# Editing a minibinder against an SRPBCC family protein

The target is an SRPBCC family protein from Pseudomonadota, and the sequence used here may be just one domain of it.

Target sequence: MALFETAARFDAPAPLVWSYVSWDGMPKLVEGGFFTSADFPAGPEIRPGALRRLSTPDGSFTERLEDYRAADFTYRYRMVDTGPFPLTDYEGIVAVTPAGSGCCLKFGHSATLIGLSAAEWETGWLAIEASVFDFIRRQTGG

The site combines a helical stretch, from target Glu120 to Arg138, with nearby strands and loops around target Phe34, Asp58 and Pro84. It offers aromatic and aliphatic surface alongside charged side chains. The binder, an 82-residue minibinder, faces it with its second and third helices.

Starting binder: MSPYEELRKKLEELKKEYPEEWEYLKYPTKFLRRIIKYFKKRIEETDDEEEKRYYSELIEAAYQFMIRLAKARIEKKKEEKK

Backbone model:
Amino acid sequence: MALFETAARFDAPAPLVWSYVSWDGMPKLVEGGFFTSADFPAGPEIRPGALRRLSTPDGSFTERLEDYRAADFTYRYRMVDTGPFPLTDYEGIVAVTPAGSGCCLKFGHSATLIGLSAAEWETGWLAIEASVFDFIRRQTGG
Amino acid sequence: MSPYEELRKKLEELKKEYPEEWEYLKYPTKFLRRIIKYFKKRIEETDDEEEKRYYSELIEAAYQFMIRLAKARIEKKKEEKK
Repeated sequence: MALFETAARFDAPAPLVWSYVSWDGMPKLVEGGFFTSADFPAGPEIRPGALRRLSTPDGSFTERLEDYRAADFTYRYRMVDTGPFPLTDYEGIVAVTPAGSGCCLKFGHSATLIGLSAAEWETGWLAIEASVFDFIRRQTGG
Repeated sequence: MSPYEELRKKLEELKKEYPEEWEYLKYPTKFLRRIIKYFKKRIEETDDEEEKRYYSELIEAAYQFMIRLAKARIEKKKEEKK
């Protein structure tokens, strides 16, 4: 079940790209200037039920880890506090797949939107994810 | 016409079409403004015209999104006054 899915190819190997998008790798994205802070309200342990809180100037949102498979470079999560976003029932997946000497990073999610069409949401959300892809590409050399 | 000039014209058109929403771009859009700033910096740093066009299209998409978020907020405020 994926309502919206994006992907980007990288020359860098999967473990390096994974280090920017893994559950505990989020602090690297704060360094990119996209979030003002990131923390783990239920502690640092990475297991189902873990909480990750990301802050923006518009407010914070909190994610709960549902399934974490680090050896496969993938996890599923949901937003338990949607913060500034006009949605409910957000469920997401992050996956990095090796491809030759490089990899492919995929973000996927589904959500119930409030006051926006799917097309409006997807267009705007793509801009956010594209900035993350571009930042990671610059940090990893390709 | 450069990708930057095309973007400026499109933004001027959006402002004329959605003047009330344009005033509300501060709400809840500060995160998207950081994204826009990031892409503007990328445009300044690259010599590749295709990259400039790509980043410009993403900036336009971010503005479109901000306008839609502003419309939803304006409608919510009107409902709360009833």

Every structure and binding outcome here comes from computation, and nothing has been measured. Each candidate is made by editing the current lead, meaning the best binder so far, and is compared with it.

## p.Phe39Ser/p.Glu45Tyr

What happens when the binder's second helix takes p.Phe39Ser/p.Glu45Tyr? Computed binding goes down sharply. In the current lead, Phe39 rests on target Ala130 and Ser131, and Glu45 forms a salt bridge with target Arg138. Serine offers little nonpolar surface and tyrosine has no negative charge, so either edit could be costly. The candidate has no reliable pose, and the starting design stays.

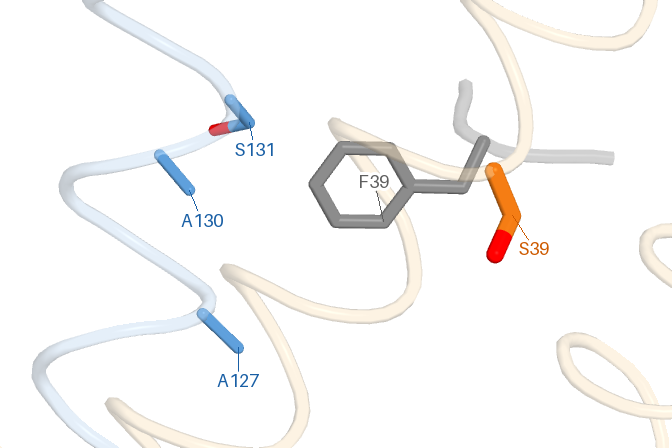
The p.Phe39Ser edit, laid onto the earlier design's pose near target Ala127, Ala130 and Ser131, with the old side chain gray, the new one orange and target residues blue. Here and below, any dashes link polar atoms that lie close in one sampled model; the text counts only contacts that most of the models share.

## p.Arg34Glu/p.Arg68Met

How does the binder fare with p.Arg34Glu/p.Arg68Met, one edit in each contacting helix? The pair is predicted to destabilize the complex and is dropped. Binder Arg34 donates a hydrogen bond to the backbone of target Gly33 and lies against target Pro57, while binder Arg68 forms a salt bridge with target Glu120. Glutamate cannot donate that bond, and methionine is uncharged. The new pose is uncertain, and the two effects cannot be separated.

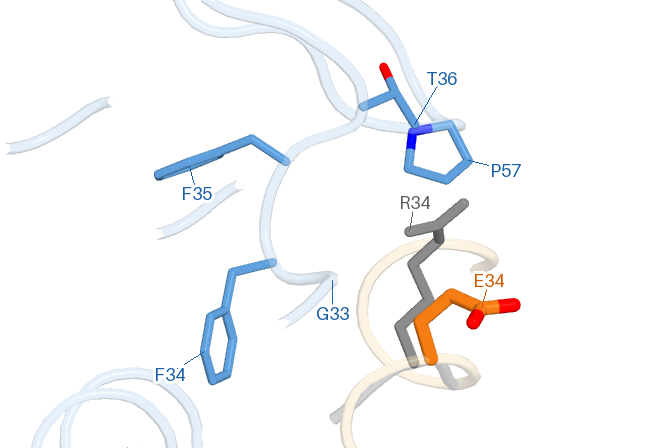
The p.Arg34Glu edit beside target Gly33, Phe34 and Pro57.

## p.Arg34Lys/p.Ala62Gly

What do we get from p.Arg34Lys/p.Ala62Gly? A large fall in computed binding, so neither edit is kept. Lysine preserves the charge at binder position 34, but may not reach the backbone of target Gly33 as arginine does. Binder Ala62 only grazes target Ala127, yet glycine there could loosen the third helix. With no trustworthy pose, both explanations remain conjecture.

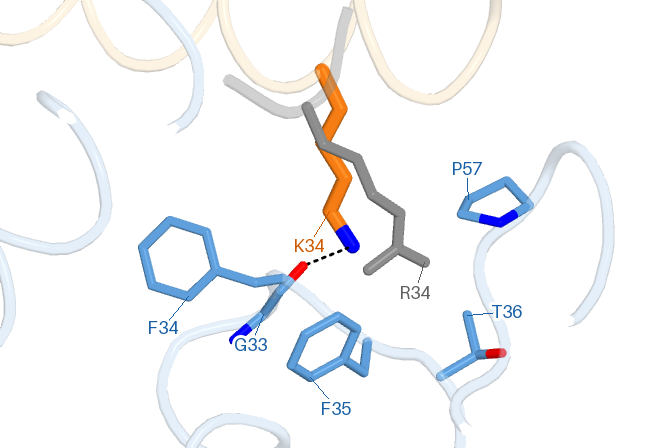
The p.Arg34Lys edit with target Gly33, Phe34 and Pro57.

## p.Pro28Tyr/p.Thr29Asn

And if two neighbors change together, as in p.Pro28Tyr/p.Thr29Asn? This is predicted to destabilize the complex severely, and the current lead stands. Early in the second helix, binder Pro28 sits against target Asp58, and Thr29 makes a backbone-mediated hydrogen bond with the same residue. Swapping a compact, rigid proline for a bulky ring may disturb the local shape, and asparagine is a poor helix former. No convincing pose emerges to tell us which matters.

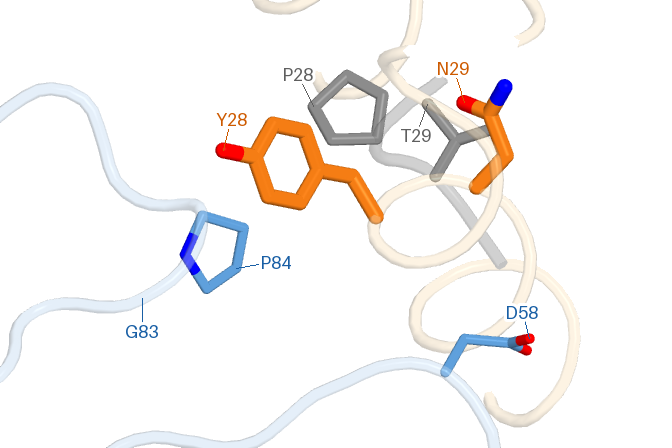
The p.Pro28Tyr/p.Thr29Asn edits near target Asp58, Gly83 and Pro84.

## p.Leu32Gln/p.Phe39Tyr

Which way does p.Leu32Gln/p.Phe39Tyr move the prediction? Computed binding goes far down, and the candidate is discarded. Binder Leu32 makes a nonpolar contact with target Ile128, and Phe39 covers target Ala130 and Ser131. Both replacements add polar groups, which are costly to bury without a hydrogen-bond partner. That is a plausible cause, though the candidate cannot be placed with confidence and neither edit is isolated.

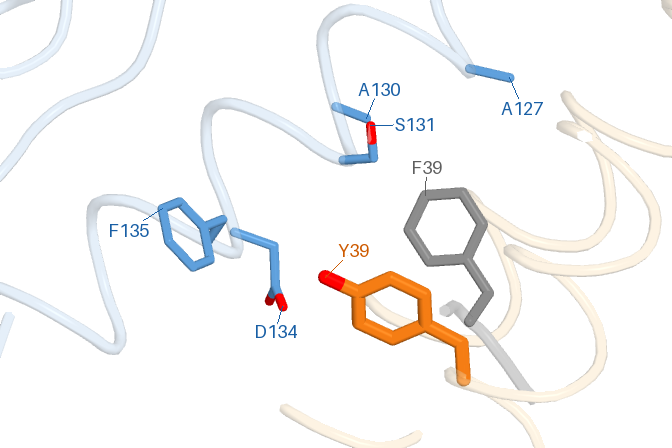
The p.Phe39Tyr edit, laid onto the earlier design's pose near target Ala130, Ser131 and Asp134.

## p.Phe39Leu

What does p.Phe39Leu do by itself? Computed binding goes up, and this candidate becomes the current lead. Where phenylalanine lay against target Ala130 and Ser131, leucine merely brushes Ser131, so added contact cannot explain the gain. Perhaps a smaller side chain that is still nonpolar and suits a helix lets the two proteins settle together more comfortably. Serine and tyrosine are both more polar, but their companion edits prevent a clean comparison.

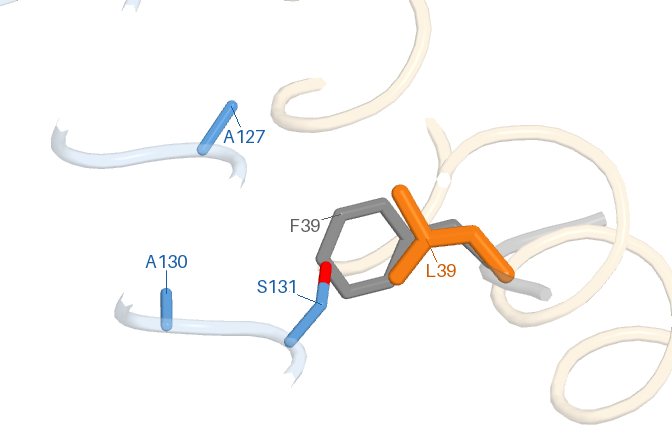
The p.Phe39Leu edit facing target Ala127, Ala130 and Ser131.

## p.Phe65Tyr

How does the third helix take p.Phe65Tyr? The edit is predicted to destabilize the complex greatly and is left behind. Binder Phe65 nestles against target Trp121, Gly124 and Trp125, where glycine's lack of a side chain lets a ring come close to the helix. Tyrosine adds only a hydroxyl, but this snug spot may have neither room nor a partner for it. No dependable pose is available to check that inference.

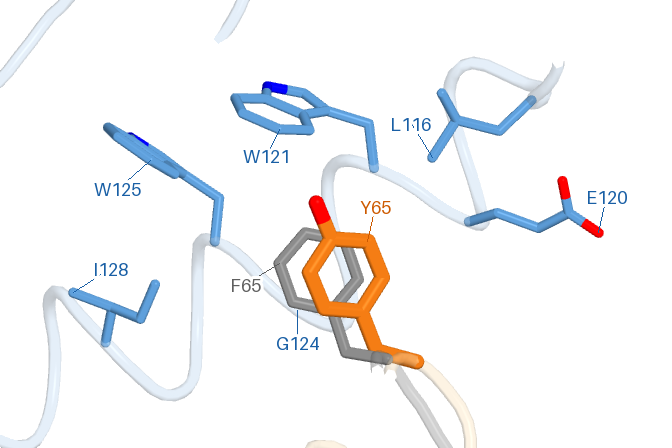
The p.Phe65Tyr edit among target Trp121, Gly124 and Trp125.

## p.Ile35Met

What follows when one nonpolar side chain replaces another in p.Ile35Met? Computed binding drops steeply, so isoleucine stays. In the current lead, binder Ile35 touches target Phe34 and Ile128. Methionine keeps Ile128 and reaches target Ala127 and Ser131, but leaves Phe34, while binder Tyr38 stops packing against target Asp134. The branched shape of isoleucine seems to fit here in a way that a longer, flexible chain does not.

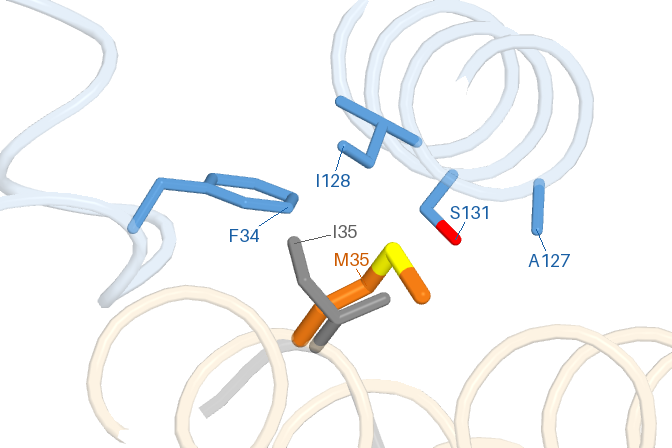
The p.Ile35Met edit with target Phe34, Ala127, Ile128 and Ser131.

## p.Tyr27Pro/p.Leu58Ile

Where does p.Tyr27Pro/p.Leu58Ile leave the binder? Far lower in computed binding, with the current lead unchanged. Binder Tyr27 has only a glancing contact with target Asp58, but a proline directly before binder Pro28 could distort the second helix. In the third helix, binder Leu58 rests on target Ala130, and isoleucine moves the branch closer to the backbone. The pose becomes unreliable, and either edit could be responsible.

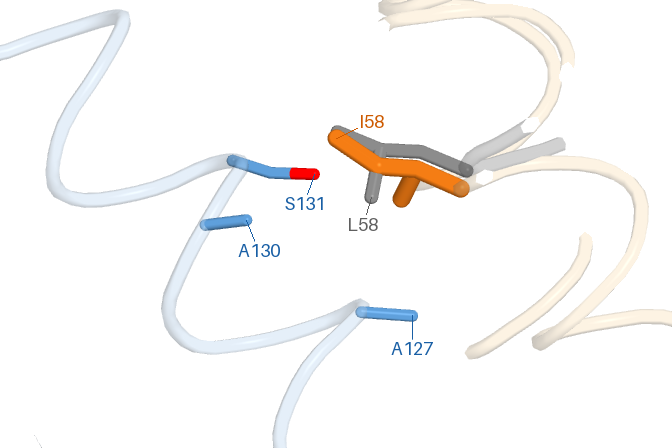
The p.Leu58Ile edit near target Ala127, Ala130 and Ser131.

## p.Arg42Tyr

What is the effect of p.Arg42Tyr, late in the second helix? It is predicted to destabilize the complex strongly and is not adopted. Binder Arg42 forms a salt bridge with target Asp134 and lies against target Arg138, despite their like charges. Tyrosine would remove that repulsion, but also the salt bridge. Although no firm pose is found, the result suggests that pairing with Asp134 outweighs the unfavorable neighbor.

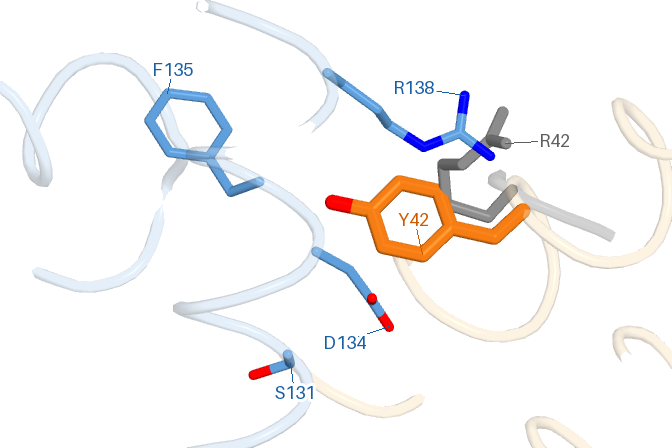
The p.Arg42Tyr edit beside target Asp134 and Arg138.

## p.Tyr38Phe

What comes of removing a hydroxyl with p.Tyr38Phe? Computed binding goes down by a wide margin, and tyrosine is retained. Binder Tyr38 packs against target Phe34, Ser131, Asp134 and Phe135, and hydrogen-bonds to Asp134 and the backbone of Phe135. Phenylalanine keeps only the packing on Ser131 and Asp134.

The third helix changes its contacts too. Binder Ala61 and Phe65 pick up target Thr123 and Leu116, respectively, while binder Tyr55 and Leu58 lose their packing on target Asp134 and Ala130. The hydroxyl appears to help position the wider interface.

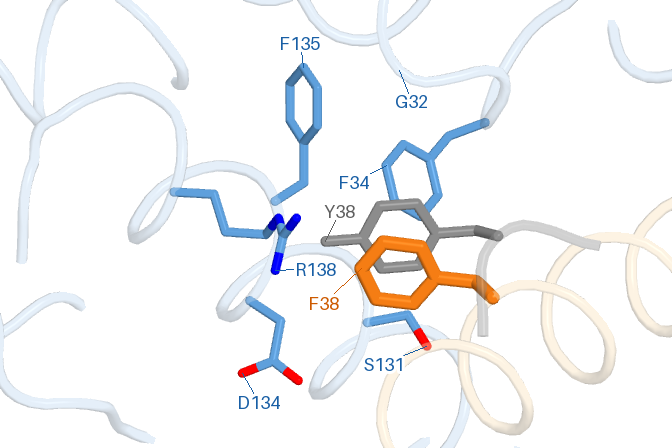
The p.Tyr38Phe edit with target Phe34, Ser131, Asp134 and Phe135.

## p.Thr29Ile/p.Arg68Lys

How does p.Thr29Ile/p.Arg68Lys compare? It is predicted to stabilize the complex greatly, and both edits join Leu39 in the current lead. Binder Thr29 was by now only skimming target Asp58, and Ile29 has no persistent target contact. Binder Lys68 still lies against target Glu120 but lacks arginine's salt bridge. These local changes hardly explain the gain.

Nearby, binder Tyr24 now meets target Pro84, and Tyr27 settles onto target Thr56 and Asp58. Binder Lys30 gives up target Pro57 and its backbone-mediated hydrogen bond with Asp58, and binder Phe31 leaves Thr56. The start of the second helix may have found a better seat, but neither edit can be credited alone.

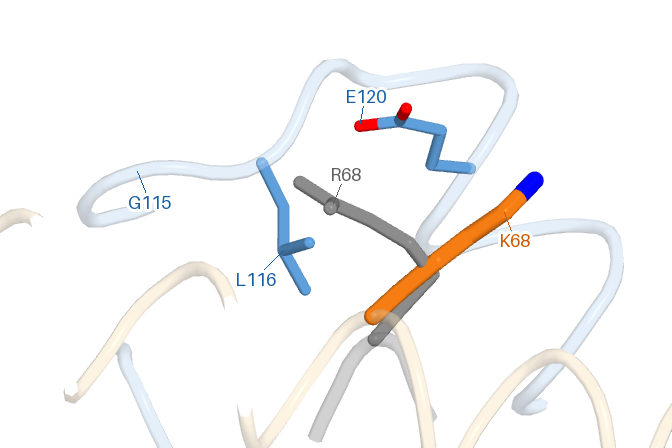
The p.Arg68Lys edit near target Gly115, Leu116 and Glu120.

## p.Leu39Phe/p.Lys76Gln

In this new setting, what does p.Leu39Phe/p.Lys76Gln bring? Computed binding goes down, and the pair is set aside. Binder Phe39 regains target Ala130 and Ser131, while position 76 just grazes target Ile114 as either lysine or glutamine. Binder Lys30 gains a salt bridge with target Asp58, but binder Tyr27 loses target Phe85. The outcome fits the earlier preference for leucine, though glutamine may contribute.

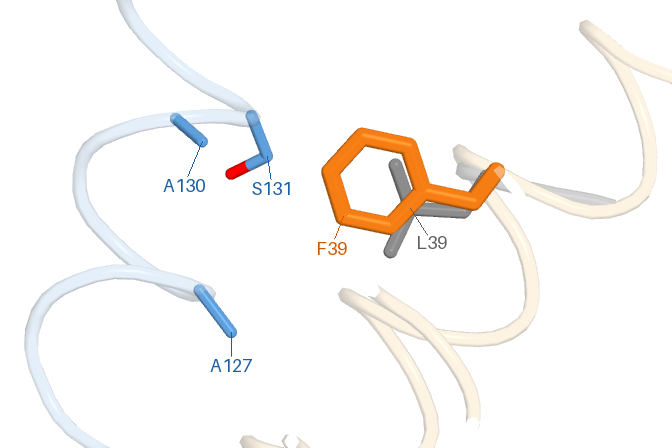
The p.Leu39Phe edit beside target Ala127, Ala130 and Ser131.

## p.Phe31Gly/p.Leu32Met

What becomes of the complex with p.Phe31Gly/p.Leu32Met? The prediction is a major destabilization, so both original residues remain. Binder Phe31 sits in a nonpolar cluster with target Phe35, Phe61 and Ile128, and binder Leu32 also leans on Ile128. Glycine would empty that space and make the helix more flexible. This seems the likelier cause, but the pose is unresolved and methionine's share is unknown.

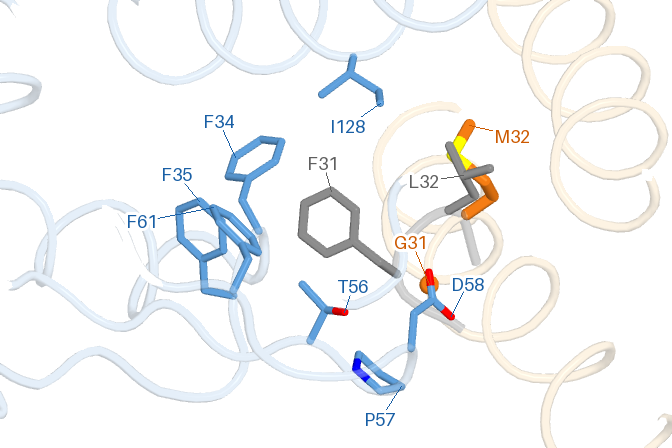
The p.Phe31Gly/p.Leu32Met edits with target Phe35, Phe61 and Ile128.

## p.Ala72Met

How does a longer side chain in the third helix, p.Ala72Met, turn out? Computed binding goes down, and alanine is kept. Binder Ala72 fits against target Gly115 and Leu116. Methionine holds both and adds target Pro86, while binder Phe65 and Lys68 also reach Leu116. However, binder Tyr24, Tyr27 and Phe65 lose target Pro84, Phe85 and Trp125, respectively. The added bulk may nudge the binder away from more valuable ring contacts.

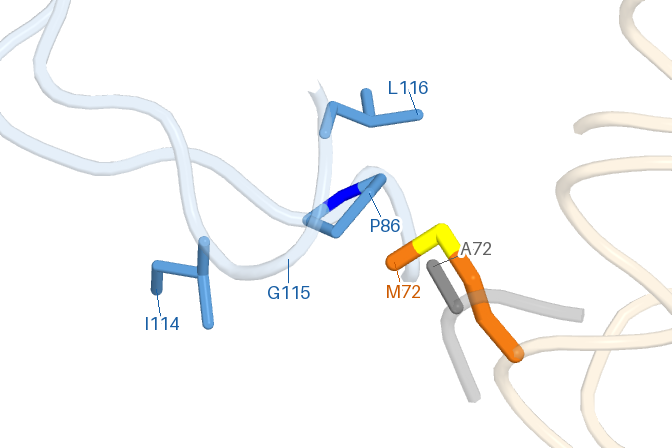
The p.Ala72Met edit near target Pro86, Gly115 and Leu116.

## p.Leu39Phe

What happens with p.Leu39Phe when binder Lys76 is left alone? The edit is predicted to destabilize the complex, so Leu39 stays. Phenylalanine again covers target Ala130 and Ser131, binder Lys30 again pairs with target Asp58, and binder Leu58 gains target Ala127. Yet binder Tyr27 loses target Phe85, and Phe65 loses target Trp125. The ring is enough to cause a decline without the glutamine, possibly by shifting aromatic packing elsewhere.

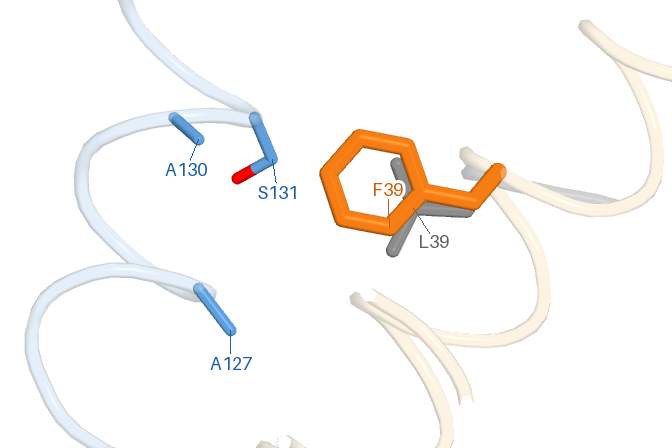
The p.Leu39Phe edit shown with target Ala127, Ala130 and Ser131.

## p.Gln64Met

What should we expect from p.Gln64Met in the third helix? Computed binding is essentially unchanged, and the current lead remains. Neither glutamine nor methionine at binder position 64 keeps a lasting contact with the target. Both suit a helix, which probably explains why the swap matters so little.

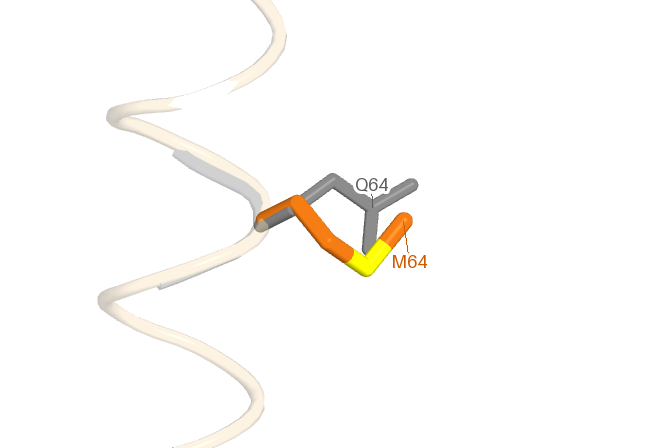
The p.Gln64Met edit, with no target residue close enough to be drawn.

## The overall best design

The best design carries p.Thr29Ile/p.Phe39Leu/p.Arg68Lys. Its computed binding is far above that of the starting binder, and its interface is predicted with confidence.

Final binder: MSPYEELRKKLEELKKEYPEEWEYLKYPIKFLRRIIKYLKKRIEETDDEEEKRYYSELIEAAYQFMIKLAKARIEKKKEEKK

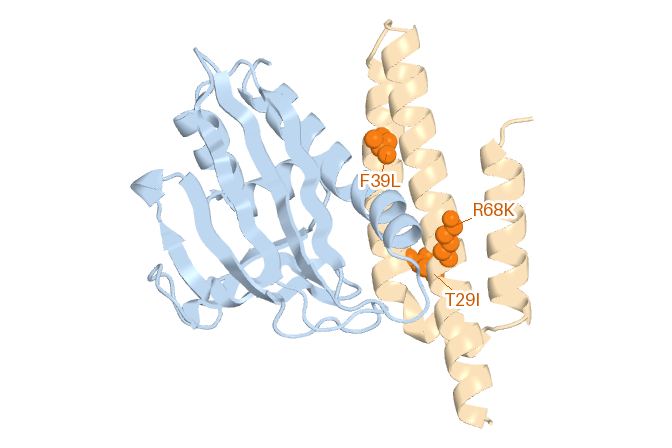
The whole final complex, with the target pale blue, the binder pale orange and the side chains that differ from the start as orange spheres.

## What this target wants from a binder

The predictions favor a closely fitted nonpolar center. Binder Phe31, Leu32 and branched Ile35 gather around target Ile128, while Phe65, a ring without a hydroxyl, lies against target Trp121, Gly124 and Trp125. In the best model, binder Tyr24, Tyr27 and Pro28 also cover the target's Pro84 and Phe85 loop, with Tyr27 extending over the stretch from target Thr56 to Phe61.

At the polar edge, the predictions favor tyrosine at binder position 38 and arginine at 42, both engaging target Asp134. Binder Tyr55 hydrogen-bonds to that same aspartate, Glu45 pairs with target Arg138, and Arg34 bonds to the backbone of target Gly33, though none of these is tested alone.

Leucine is preferred to phenylalanine at binder position 39, and alanine to methionine at 72. Ile29 and Lys68 are favored as a pair, while position 64 accepts glutamine or methionine. The predictions argue against polar groups in the nonpolar center and, less certainly, against new glycines or prolines in the contacting helices. They also discourage bulk that adds local contacts while costing aromatic packing elsewhere.